Designing a minibinder against a DUF7878 domain-containing protein

The binder covers a surface made mostly of strands and loops, where acidic side chains lie beside aromatic and other nonpolar ones. That surface belongs to a DUF7878 domain-containing protein from Actinomycetes, and the 70-residue minibinder meets it with its second and third helices.

Target sequence: MRLEYREVNADDLVGSTVADYLVNIEAFFEVLDGGDTIYAEPCFPVTELARELFRWVSLEEEPTSDFYFSSLSFGEVGALTMSRELDGWVVSSIFTPEVKSSPRSWSELHSRIGEFIENVYRDVLRLGVSPDLIRS

Starting binder: SEKISYTEEELKELAKAIIREMVENGELVVIVLKQQIRKHARKMVVEAAYLFYLLMKEYYREAKAELEAQ

All structures and binding changes here are computed rather than measured, and reflect how a structure prediction model rates each mutant's interface. Every mutation is in the binder, and each mutant is made from and compared with the current lead, initially the starting binder.

1. Q: What happens on mutating Arg38 to Asp in helix 2, with Tyr50 to Asn and Tyr53 to Ile in helix 3? A: The combination is predicted to weaken binding. In the lead, Arg38 forms a salt bridge with target Glu26, both tyrosines rest on target Pro42, and Tyr53 hydrogen-bonds to target Glu41. The mutant cannot be placed reliably. An aspartate facing an acidic surface may contribute, but the mutations' effects cannot be separated.

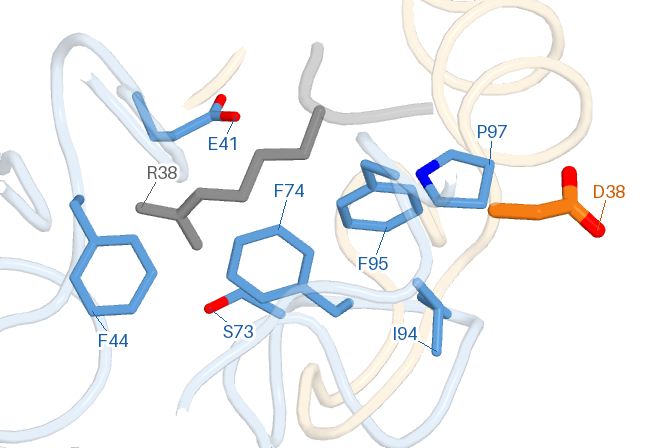
Arg38 to Asp, overlaid on the lead near target Glu41, Ser73 and Phe74, with the old side chain gray, the new one orange and target residues blue. Here and below, any dashes link polar atoms that lie close in one sampled model; the text follows the consensus of the predictions, so the two can differ.

2. Q: What does Tyr50 to Gln do alone? A: Predicted binding is about the same. The tyrosine lies against target Phe28 and Pro42, whereas glutamine finds no lasting partner, so the ring seems to add little in this arrangement.

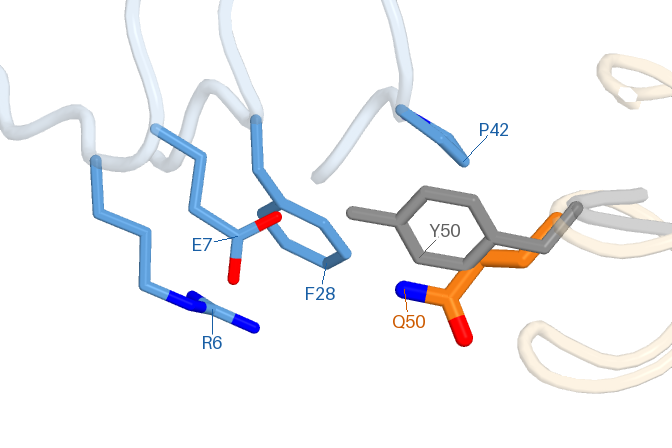
Tyr50 to Gln beside target Arg6, Glu7, Phe28 and Pro42.

3. Q: How does Tyr50 to Glu fare? A: It leaves predicted binding essentially unchanged. Glutamate only grazes target Arg6, Phe28 and Pro42, while binder Lys34 gains packing against target Glu26. Even a negative charge appears tolerable here.

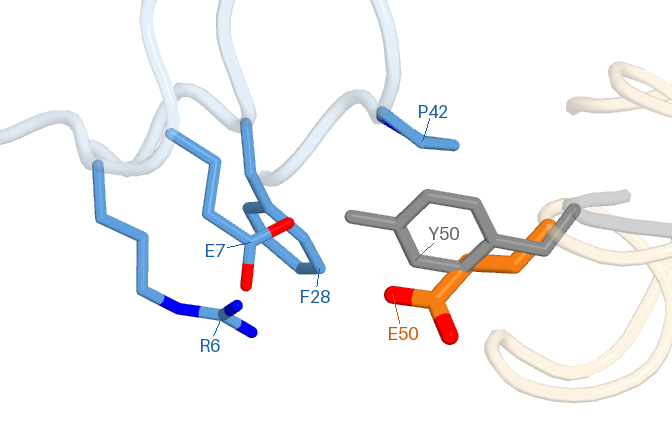
Tyr50 to Glu beside target Arg6, Glu7, Phe28 and Pro42.

4. Q: What follows from Arg38 to Val and Arg42 to Leu in helix 2, plus Tyr53 to Met? A: Together they are predicted to weaken binding. Nonpolar replacements cannot make the arginines' salt bridges to target Glu26 and Glu76, or the tyrosine's hydrogen bonds. No dependable complex emerges, and no single mutation can be blamed.

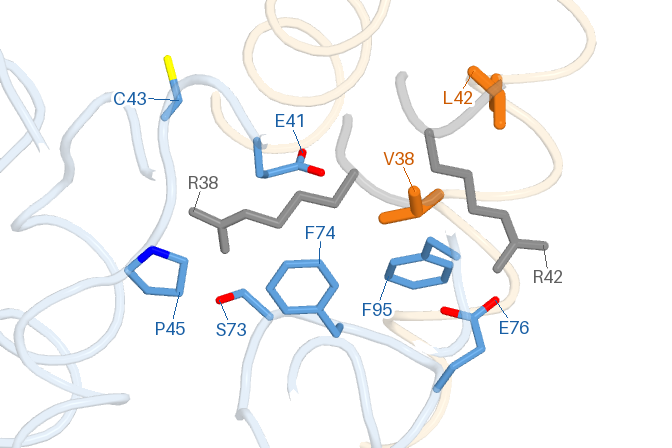
Arg38 to Val and Arg42 to Leu, overlaid on the lead near target Phe74, Glu76 and Phe95.

5. Q: What is the effect of Ile4 to Lys, in a loop near the N-terminus? A: Modelled binding holds steady. Binder Lys34 gains packing against target Glu26, but neither side chain at position 4 keeps contact with the target, which probably explains the indifference.

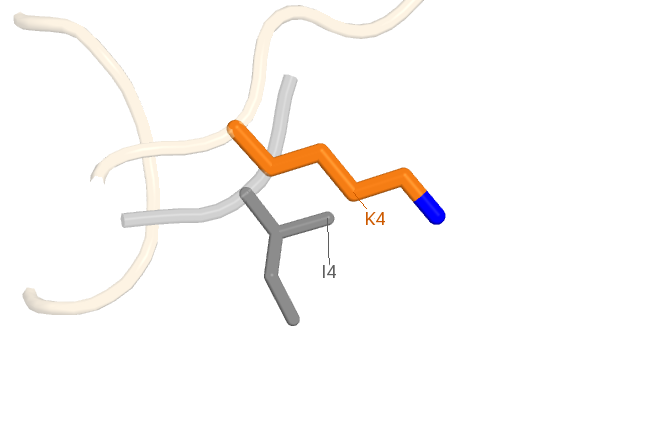
Ile4 to Lys, with no target residue close enough to draw.

6. Q: What about Tyr50 to Asn by itself? A: No real change in binding is predicted. Asparagine loses target Phe28 and just brushes Pro42, and binder Lys34 leaves target Val23. The loss in mutant 1 therefore probably involves its other mutations.

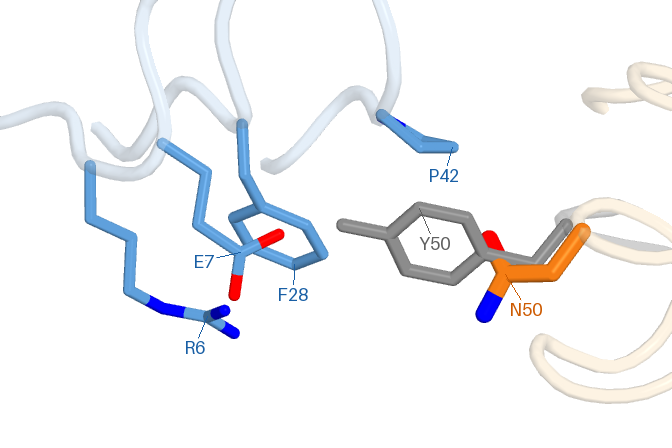
Tyr50 to Asn beside target Arg6, Glu7, Phe28 and Pro42.

7. Q: What does Lys57 to Asn do in helix 3? A: Predicted binding stays level. Salt bridges to target Asp12 and Glu26 give way to a hydrogen bond with Asp12. New contacts from binder Lys34 to target Asn24 and binder Tyr50 to target Cys43 may compensate.

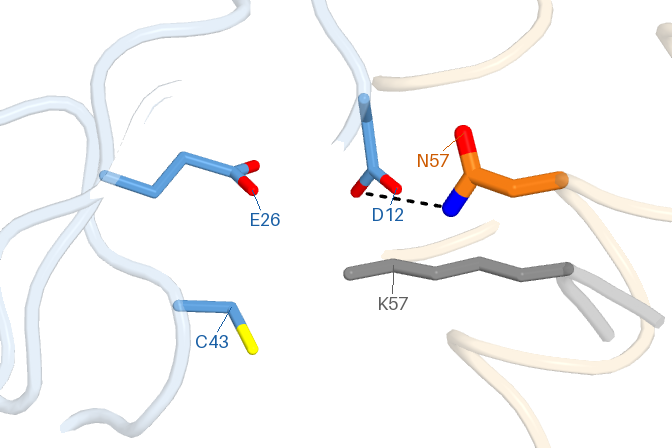
Lys57 to Asn beside target Asp12, Glu26 and Cys43.

8. Q: How do Ile31 to Arg, Tyr50 to Arg and Tyr53 to Lys act together? A: Weaker binding is predicted. Ile31, in helix 2, originally skims target Val23 and Leu72, while the tyrosines cover target Pro42. The mutant's placement is uncertain. Losing Tyr53 is common to every setback so far, though none isolates it.

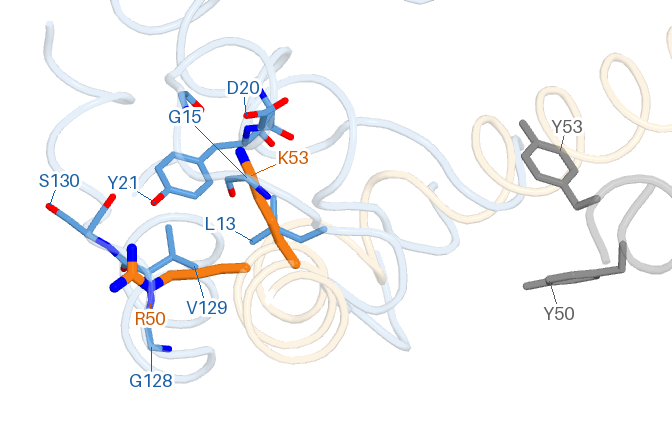
Tyr50 to Arg and Tyr53 to Lys, overlaid on the lead, with target Leu13, Asp20 and Tyr21 among the residues drawn.

9. Q: What comes of Lys34 to Leu in helix 2? A: This is predicted to weaken binding. Lysine pairs with target Asp12 and Glu26 and touches Val23. With leucine the model finds no convincing fit, suggesting that this acidic patch favors a positive charge.

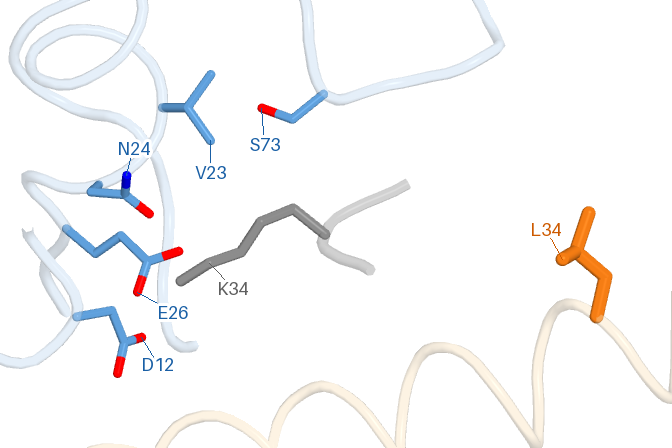
Lys34 to Leu, overlaid on the lead near target Asp12, Val23 and Glu26.

10. Q: How does Arg38 to Lys fare? A: It is predicted to strengthen binding greatly, and the mutant becomes the current lead. Arginine reaches target Glu26, Pro45, Ser73 and Phe74. Lysine instead lies along target Glu41, Pro42 and Cys43, keeping the hydrogen bond to the Cys43 backbone. The binder repositions: its Val30 meets target Asp12 and its Ile37 meets target Pro42 and Cys43, while its Arg42 loses target Glu76. The gain may owe more to this new seating than to lysine itself.

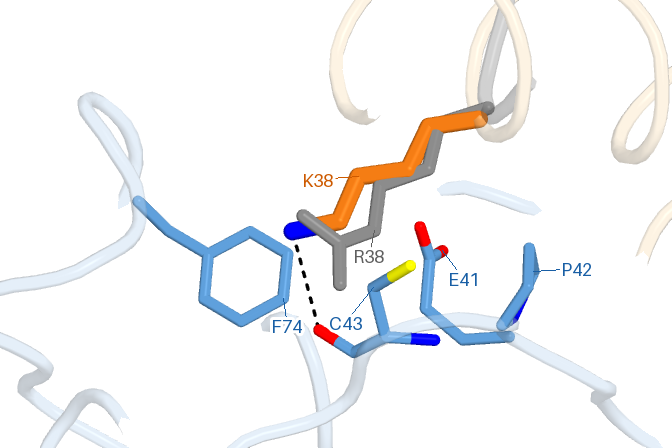
Arg38 to Lys near target Glu41, Pro42, Cys43 and Phe74, with the old binder overlaid on the new pose.

11. Q: What happens with Tyr50 to Trp, Tyr53 to Arg and Leu54 to Phe, all in helix 3? A: Predicted binding weakens sharply. Both tyrosines now lie on target Phe28, and neither replacement does. Tryptophan keeps only target Glu7, which position 54 no longer reaches. Arg53 gains a salt bridge to target Asp11 but loses Pro42, and the binder moves. Lost nonpolar contact is a plausible cause, though the mutations are not separated.

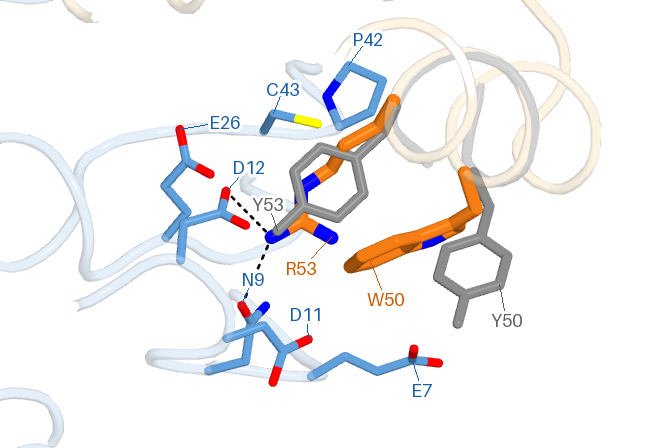
Tyr53 to Arg and Tyr50 to Trp near target Glu7, Asn9 and Asp11, with the old binder overlaid on the new pose.

12. Q: What does Tyr50 to Arg do alone? A: Binding is predicted to weaken. In the current lead, tyrosine contacts target Arg6, Glu7 and Phe28. Arginine keeps Phe28 and forms a salt bridge with Glu7, but brings its charge close to Arg6, and the binder shifts. Repulsion may explain why it fares worse than the neutral and acidic replacements, although those belong to the earlier seating.

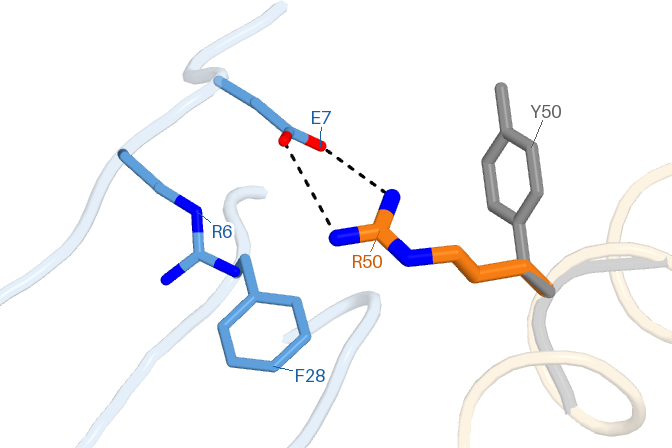
Tyr50 to Arg near target Arg6, Glu7 and Phe28, with the old binder overlaid on the new pose.

13. Q: What is the effect of Tyr53 to Leu? A: A large loss of binding is predicted. Tyrosine sits among target Glu7, Phe28, Pro42 and Cys43 and hydrogen-bonds to Asn9. The mutant has no reliable placement, perhaps because leucine offers neither a broad ring nor a hydroxyl.

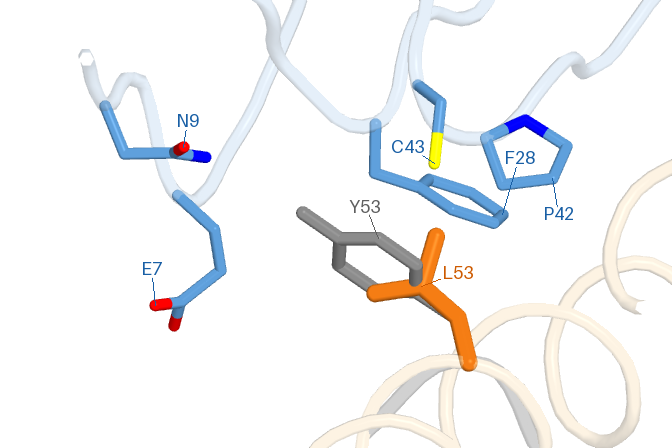
Tyr53 to Leu, overlaid on the lead near target Asn9, Phe28, Pro42 and Cys43.

14. Q: What comes of Lys34 to Arg? A: Predicted binding strengthens greatly, making this the current lead, with Lys38 retained. Arginine keeps target Glu26 and Cys43 and trades Asp12 for a hydrogen bond to Asn24. Elsewhere, binder Lys38 and Lys57 gain salt bridges to target Glu41 and Asp12, respectively, and binder Tyr53 hydrogen-bonds to target Glu26. The broad guanidinium group may support this network while preserving the charge that leucine lacks.

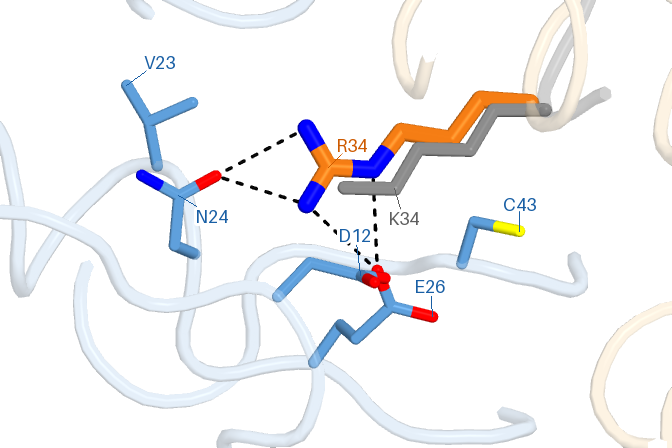
Lys34 to Arg beside target Asp12, Asn24, Glu26 and Cys43.

15. Q: What comes of Lys57 to Arg? A: It is predicted to weaken binding severely. Lysine now hydrogen-bonds to target Asn9 and pairs with Asp11, Asp12 and Glu26. The mutant cannot be docked with confidence. In this particular lead, the compact amine may fit the acidic cluster better.

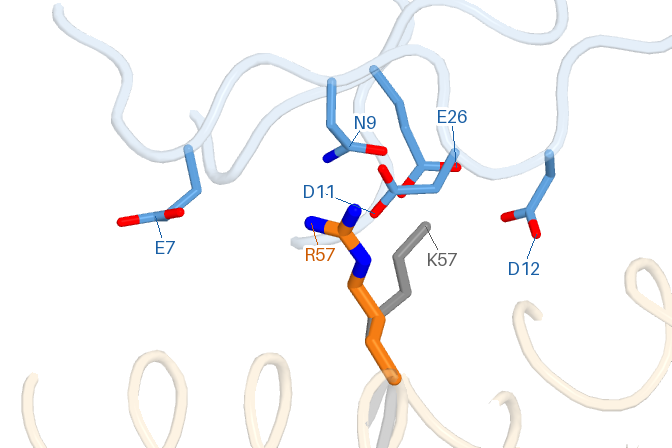
Lys57 to Arg, overlaid on the lead near target Asn9, Asp11, Asp12 and Glu26.

16. Q: How does Ala49 to Gly in helix 3 fare? A: Much weaker binding is predicted. Alanine's methyl rests on target Phe28, which glycine hardly reaches. Binder Arg34 swaps its salt bridge from target Glu26 to Asp12, and binder Lys38 loses its bridge to target Glu41. Both lost packing and a more flexible helix could contribute.

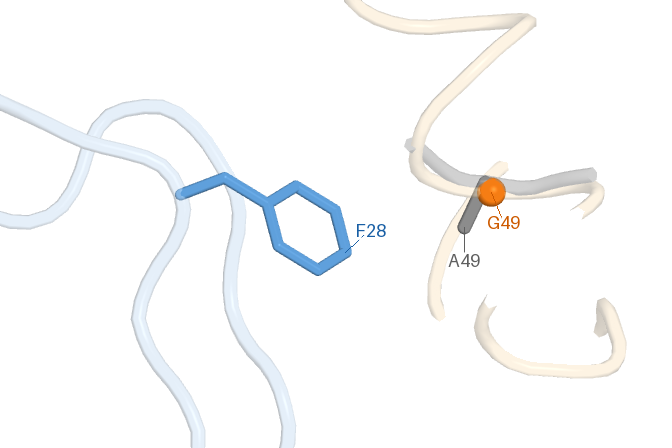
Ala49 to Gly beside target Phe28.

17. Q: What does Tyr53 to Leu do with binder Arg34 in place? A: Predicted binding again falls steeply. Here tyrosine hydrogen-bonds to target Asn9 and Glu26 and nestles against Ala27, Phe28, Pro42 and Cys43. Leucine once more yields no trustworthy complex, supporting a role for the ring, the hydroxyl or both.

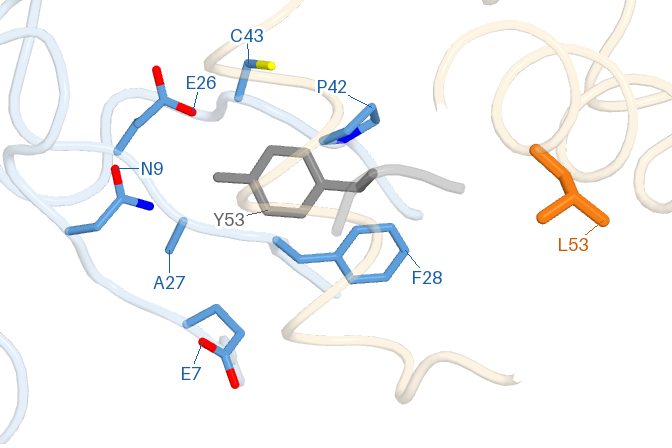
Tyr53 to Leu, overlaid on the lead near target Asn9, Glu26, Phe28 and Pro42.

18. Q: What follows from Ala41 to Met in helix 2? A: The mutation is predicted to weaken binding greatly. Alanine sits directly against target Pro42. The mutant's position is unresolved, but a longer side chain probably lacks room there.

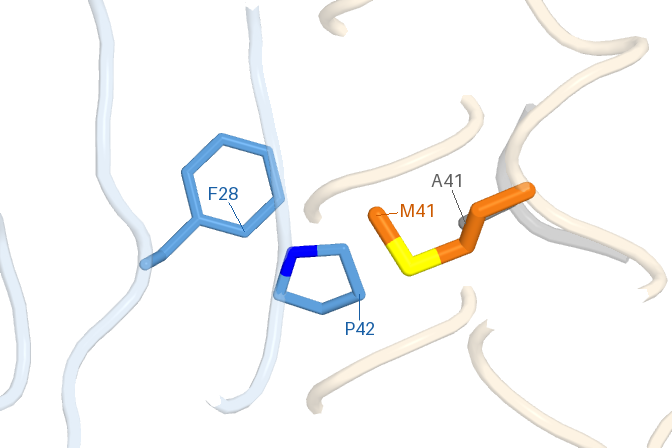
Ala41 to Met, overlaid on the lead near target Phe28 and Pro42.

19. Q: How do Ile31 to Asp, Lys38 to Arg and Lys57 to Arg act together? A: They are predicted to strengthen binding, and all pass into the current lead. Position 31 has no stable target contact before or after. Arg38 gives up lysine's salt bridge with target Glu41, but lies against Glu41 and Phe74 and hydrogen-bonds to the backbones of Cys43 and Ser73. Arg57 keeps only the bridge to target Asp11. No mutation can be credited alone, and the contacts do not explain why Arg57 is tolerated here but not in mutant 15.

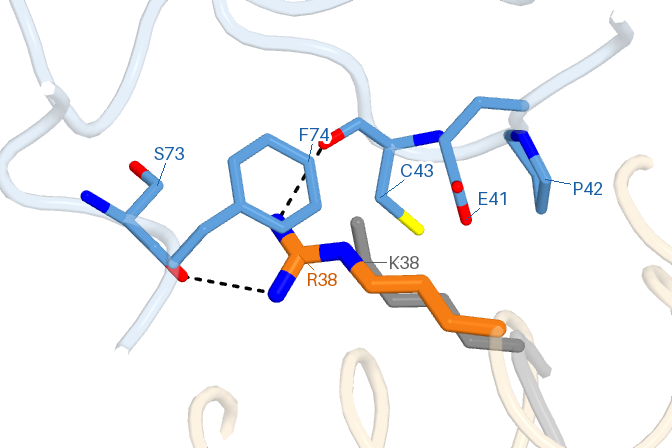
Lys38 to Arg beside target Glu41, Cys43, Ser73 and Phe74.

Mutant 19 is the best design overall, with predicted binding far stronger than at the start. It carries Ile31 to Asp, Lys34 to Arg and Lys57 to Arg, while position 38 is back to its original arginine.

Final binder: SEKISYTEEELKELAKAIIREMVENGELVVDVLRQQIRKHARKMVVEAAYLFYLLMREYYREAKAELEAQ

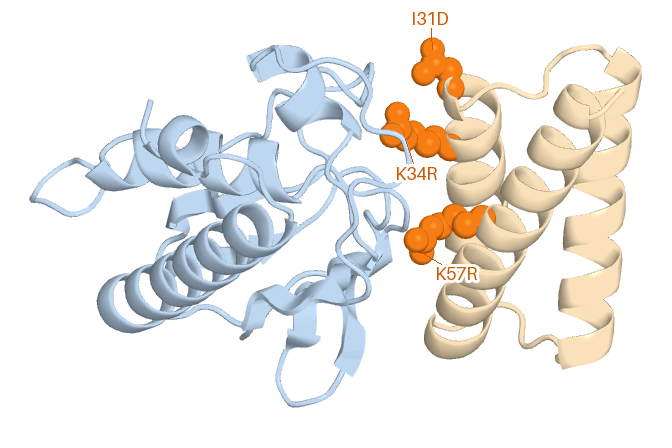
The final complex, with the target pale blue, the binder pale orange and side chains that differ from the start as orange spheres.

The predictions favor a binder that fits closely over target Phe28, Pro42 and Cys43. At the center is binder Tyr53, whose ring covers that patch while its hydroxyl can reach target Asn9 and Glu26. Alanine suits binder positions 41 and 49, and binder Ile37 and Val46 add nonpolar contact. Around this core, positive side chains are favored: arginine at 34 for target Asn24 and Glu26, and lysine or arginine at 38 and 57, the better choice depending on the rest of the binder. Binder Arg42, Glu47 and Arg61 also pair with target Glu41, Arg6 and Asp11, respectively, though none is tested alone.

Binder position 50 accepts neutral polar or acidic side chains in the starting arrangement, but later disfavors arginine near target Arg6. The predictions also argue against replacing Tyr53, putting leucine at 34, enlarging Ala41, trimming Ala49 to glycine, or treating lysine and arginine as interchangeable.